# A nanobody interface with an IS30 family transposase

The target was an IS30 family transposase or inactivated derivative, of which the sequence used here may represent a single domain. The site comprised several helices and an N-terminal loop, and included both hydrophobic and charged side chains.

Target sequence: MNKFFDLDNRKKLQFLLSDGFSLTIIQKKLNITRSILYTELKRGLTAEEYQNRQYVKYSPVKAIVSEIKKYVGEDSWDVVKEACYEKRDL

Starting nanobody (VHH) sequence: QVQLQESGGGLVQAGGSLRLSCVASGRDANVHTMVWFRQAPGKERKFVAAIIDPLTFYAESVKGRFTISRDNAKNTVHLQMNSLKPEDTAVYYCHSRDRVTEEEYWGKGTQVTVSS

Residues were numbered sequentially along each chain, without an antibody numbering scheme. All structures and binding effects described here were predicted computationally, and none was measured. Each mutant was made from the baseline, the best binder up to that point.

## CDR contacts with the helices and N-terminal loop

The first mutant combined H32A, T33N and F57W. In the starting binder, CDR1 residue H32 grazed target F4 and D6, T33 hydrogen-bonded to target E67, and CDR2 residue F57 rested against target I68, V79, V80 and A83. After these mutations, the binder was predicted to bind more loosely. It could not be placed reliably, so the cause remained unresolved.

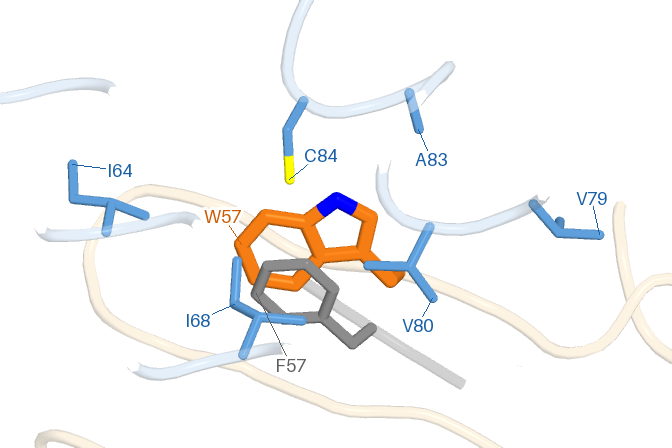
F57W is shown with the old side chain in gray, the new one in orange, and target residues including I68, V79 and V80 in blue. In every panel, a dashed line is a polar contact in that particular model; the text counts only contacts that most of the models share.

A29M, N30H and H32Y altered CDR1 residues that lightly touched target K3, F4 and D6. The binder bearing them was predicted to engage the target less tightly than the baseline. Again, no dependable pose emerged to explain the loss.

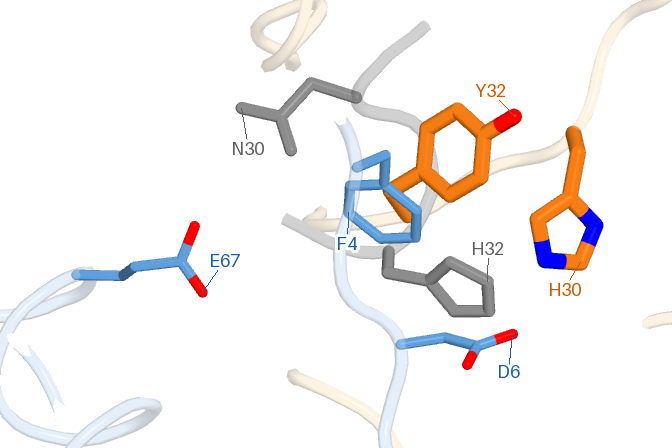
H32Y and N30H are shown with target F4, D6 and E67.

P54L, T56S and R99V spanned CDR2 and CDR3. P54 had contacted target L7, T56 had grazed target A83, and R99 had lain against target K3 and I36. The computed result was weaker binding. In a shifted pose, L54 had no stable partner and V99 kept only the backbone hydrogen bond to target R43. Binder H95 also lost its bond to target Y71, so the cost may have been spread across the interface.

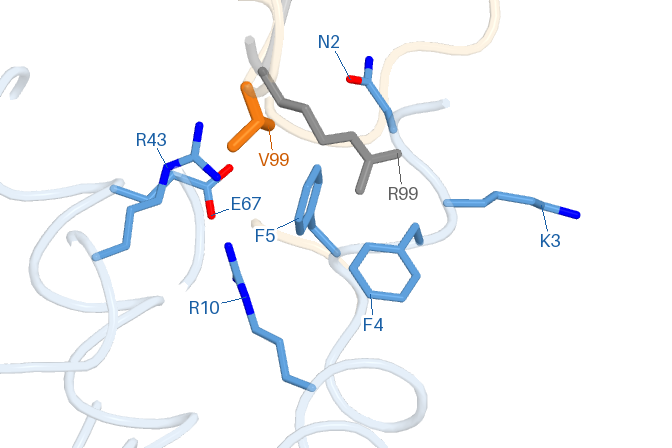
R99V is shown with target K3, F4, F5 and R43.

T33L alone replaced the threonine that bonded to and packed against target E67. Its predicted effect was favorable, and the mutant became the baseline. L33 gave up the hydrogen bond and met target Y71, a ring already contacted by binder V35, F37 and H95. Hydrophobic packing there apparently outweighed the polar contact.

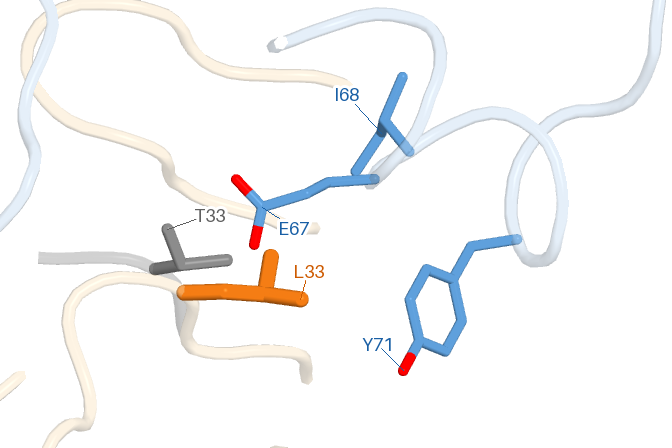
T33L is shown with target E67, I68 and Y71.

A29W, P54L and L55R came next. A29 had no stable partner, P54 touched target L7, and L55 lay against target I64, A83 and K87. On this prediction, the mutations would weaken binding. The pose moved, and neither W29 nor L54 made a lasting contact. R55 bonded to the backbone of target A83, but its charge may have suited this largely nonpolar patch poorly.

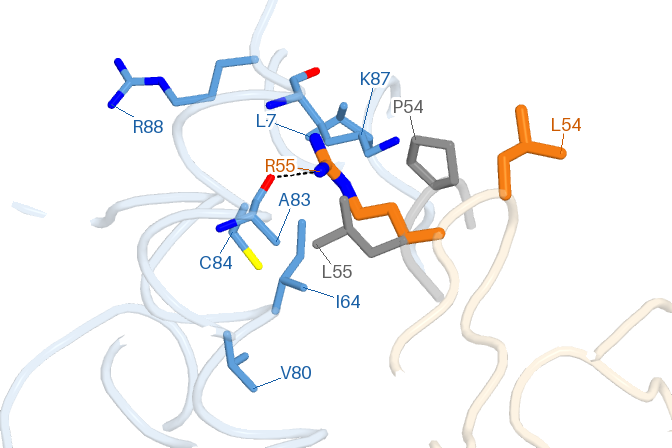
L55R and P54L are shown with target L7, I64, A83 and K87.

## The polar surface and the Y71 ring of the target

P54V, R97Q and R99Q replaced the proline against target L7 and two CDR3 arginines. R97 sat beside the similarly charged target K70, while R99 now rested on target F4 and F5. This variant was expected to bind more strongly than the baseline, and all three mutations were carried forward. Q97 hydrogen-bonded to K70, and Q99 added bonds to target E67 and the F5 backbone, whereas V54 had no stable contact. Relief of repulsion and the new bonds probably contributed, although no mutation was isolated.

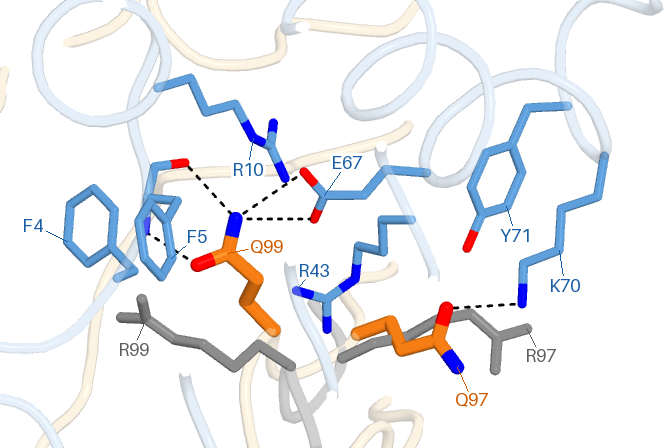
R99Q and R97Q are shown with target F5, R43, E67 and K70.

In the N30Y, H95Y and E102D mutant, the original N30 had touched target F4, H95 had packed against and bonded to target Y71, and E102 had lacked a steady partner. After these mutations, the modelled binding was looser. Both tyrosines kept their predecessors' interactions and D102 remained unengaged, so the contacts did not explain the decline.

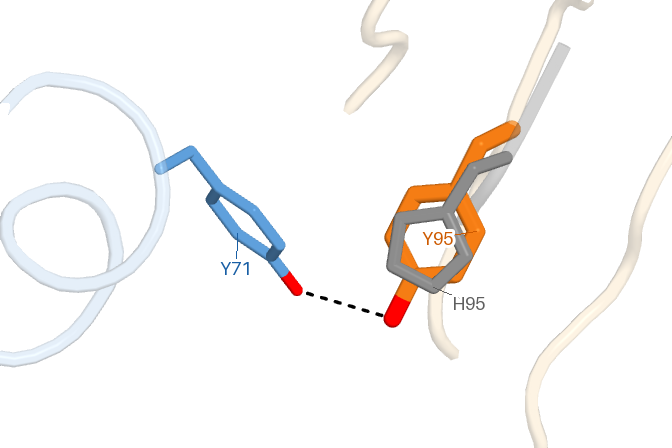
H95Y is shown with target Y71.

L33I, D53N and V100A changed one residue in each CDR. L33 contacted target Y71, V100 contacted target I36, and D53 bonded to the backbone of target L7 while lying near the acidic target D6. The resulting binder was predicted to engage far less tightly than the baseline. I33 still reached Y71, but N53 lost the backbone bond and A100 lost I36. These losses may have outweighed any benefit from removing the repulsion with D6.

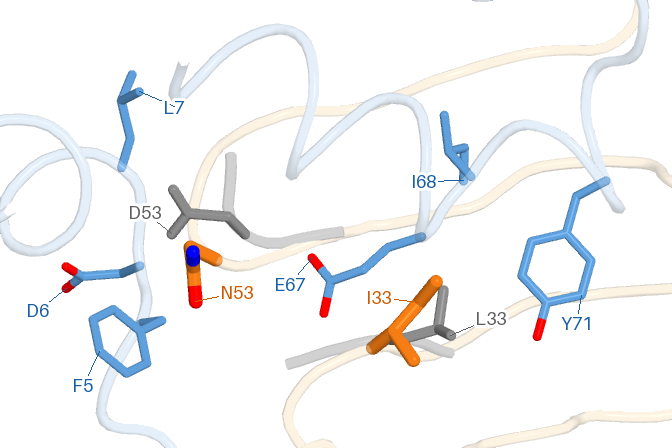
D53N and L33I are shown with target D6, L7 and Y71.

N30V, Q99H and V100D affected the binder's contact with target F4, its hydrogen bonds to target F5 and E67, and its packing against target I36, respectively. The calculation gave weaker binding. V30 touched target K3 instead, H99 retained only the backbone bond to target R43, and D100 scarcely reached I36. Both the lost glutamine network and a charge beside a hydrophobic residue were plausible causes.

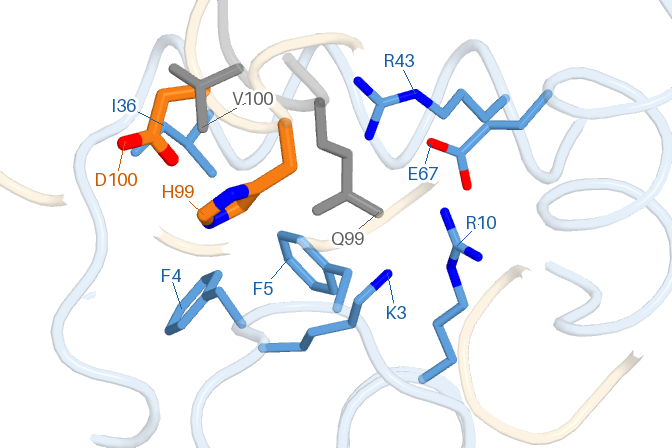
Q99H and V100D are shown with target F5, I36, R43 and E67.

## The hydrophobic helical face and its surroundings

L33I, F57I and Q97A were then combined. L33 lay against target Y71, F57 covered target I68, V72, V79 and V80, and Q97 bonded to target K70. The predicted effect was unfavorable. The pose shifted, with I33 still on Y71, I57 reaching only I68 and V79, and A97 unable to form the K70 bond. The smaller side chains at 57 and 97 probably both carried a cost.

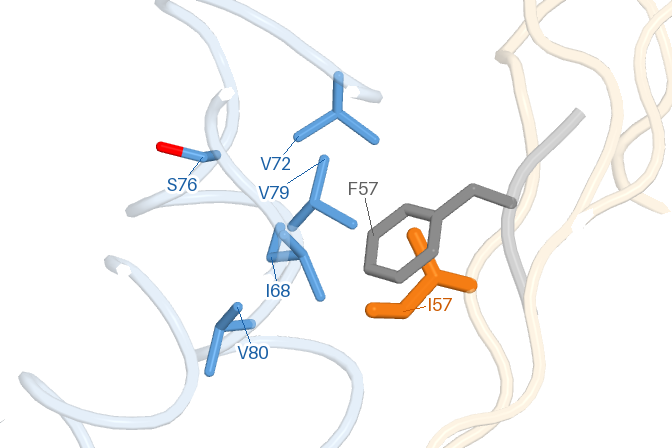
F57I is shown with target I68, V72, V79 and V80.

N30V, L33W and Q99F replaced residues that touched target F4, touched target Y71, and bonded to target F5 and E67, respectively. On this prediction, they would make binding much weaker. No reliable pose was obtained, so crowding by the aromatic rings and loss of the glutamine's bonds remained conjectures.

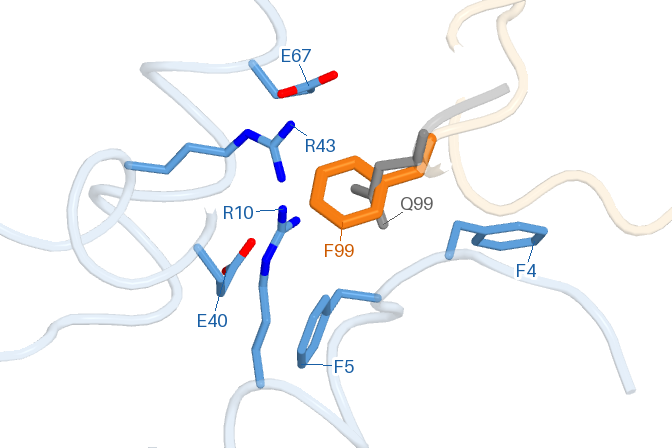
Q99F is shown with target F4, F5, R43 and E67.

F57L alone removed the ring spanning target I68, V72, V79 and V80. The variant was expected to show weaker binding than the baseline. Like isoleucine, leucine retained I68 and V79 but lost V72 and V80. This suggested that the patch needed the breadth of phenylalanine as well as its hydrophobicity.

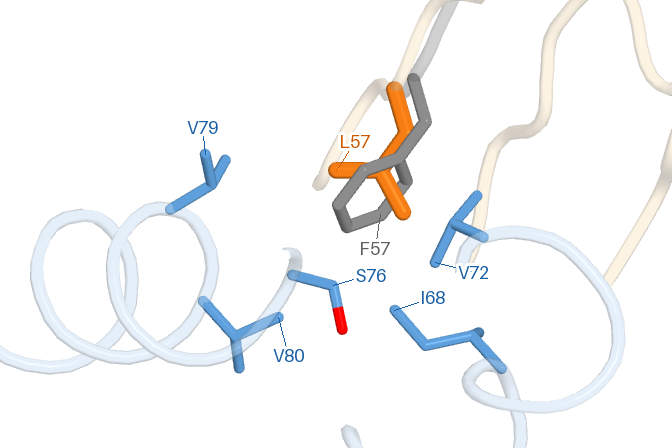
F57L is shown with target I68, V72, V79 and V80.

L33F, L55K and F57H changed the leucine on target Y71, the leucine on target V80 and A83, and that same phenylalanine. After these mutations, the binder was predicted to bind far more loosely. Its position was uncertain, but introducing two polar side chains at a hydrophobic face offered one possible explanation.

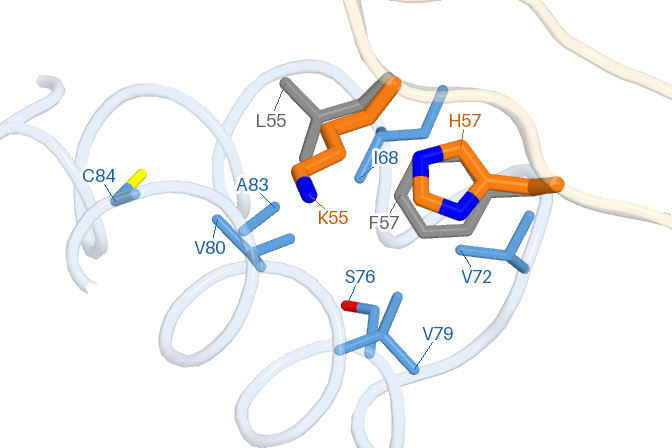
F57H and L55K are overlaid on the baseline pose, with target I68, V72, V80 and A83.

V35I, I52K and H95Y involved two binder residues on target Y71 and, at position 52, an isoleucine against target I64, E67 and I68. The binder bearing them was modelled as engaging far less tightly than the baseline. In a shifted pose, K52 formed a salt bridge with E67 but lost I68 and approached the positive target R10. I35 and Y95 still touched Y71, although Y95 made no hydrogen bond to it. The salt bridge apparently could not offset the other changes.

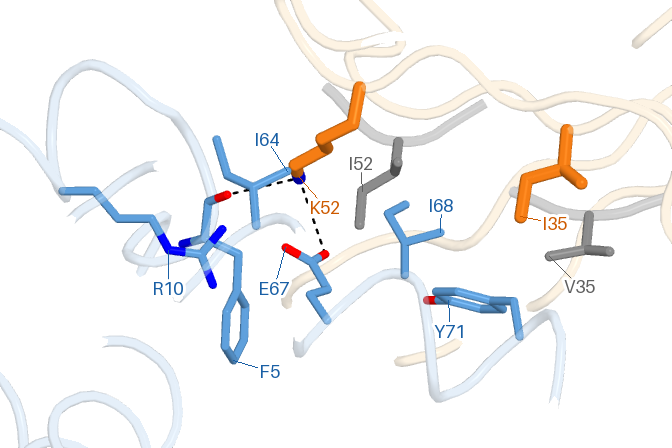
I52K and V35I are shown with target R10, E67, I68 and Y71.

## Between the target's N-terminal loop and E67

Q99V alone replaced the glutamine that lay against target F4, F5 and E67 and bonded to the latter two. Weaker binding was computed. V99 kept only F4 and the backbone bond to target R43, supporting a contribution from the longer, polar glutamine side chain.

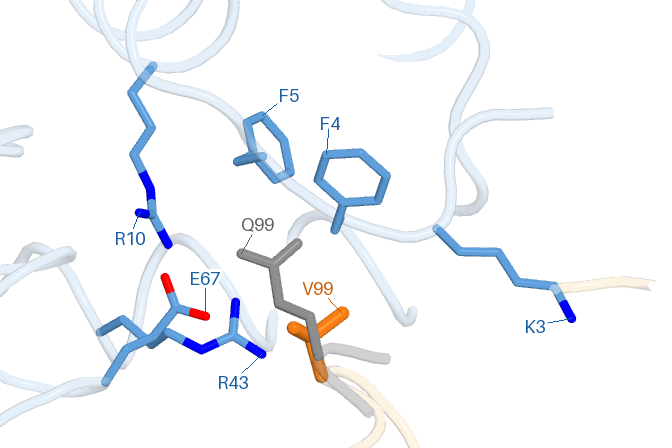
Q99V is shown with target F4, F5, R43 and E67.

H32Y, L55F and E104D were introduced together. H32 touched target F4 and D6 and bonded to target E67, L55 contacted target V80 and A83, and E104 grazed target K70. The predicted effect was favorable, and this mutant became the baseline. Y32 packed against target K3 and D6 and bonded to both target R10 and E67. F55 added target I64 and C84, while D104 had no stable partner. Binder V2, R27 and D28 also gained contacts with target M1. The larger side chains at 32 and 55 plausibly filled the interface more completely.

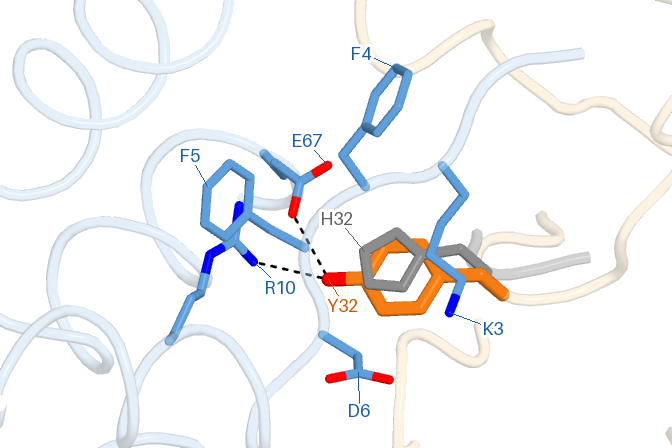
H32Y is shown with target K3, D6, R10 and E67.

Y32L then replaced the tyrosine that touched target K3 and D6 and bridged target R10 and E67. On this prediction, the mutation would make binding weaker. L32 retained only D6, suggesting that the tyrosine's reach and hydrogen bonding mattered.

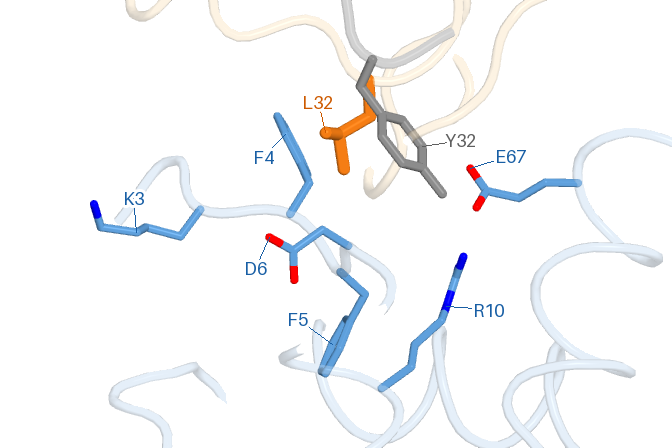
Y32L is shown with target K3, D6, R10 and E67.

## The interface as a whole

The best design carried H32Y, T33L, P54V, L55F, R97Q, R99Q and E104D. Its interface was modelled with confidence, and it was predicted to bind far better than the starting nanobody.

Final sequence: QVQLQESGGGLVQAGGSLRLSCVASGRDANVYLMVWFRQAPGKERKFVAAIIDVFTFYAESVKGRFTISRDNAKNTVHLQMNSLKPEDTAVYYCHSQDQVTEEDYWGKGTQVTVSS

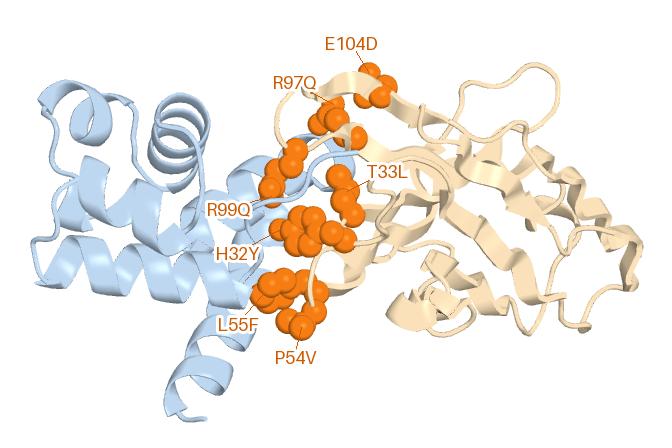
The final complex is shown with the target in pale blue, the binder in pale orange, and side chains that differ from the start as orange spheres.

The predictions favored a hydrophobic binder surface against the helices: leucine at 33 beside target Y71, isoleucine at 52 against target I64 and I68, and phenylalanines at 55 and 57. Nearby, they favored uncharged hydrogen-bonding side chains: tyrosine at 32 for target R10 and E67, histidine at 95 for target Y71, glutamine at 97 for target K70, and glutamine at 99 for target E67 and the N-terminal backbone. Single mutations supported the choices at 32, 33, 57 and 99. The others, including retention of binder D53 and V100, rested on combined mutants.

The predictions disfavored replacing binder Y32, F57 or Q99 with smaller aliphatic residues. With less certainty, they also argued against positive charges at 52, 55 or 97, an acid at 100, and aromatic bulk at 33.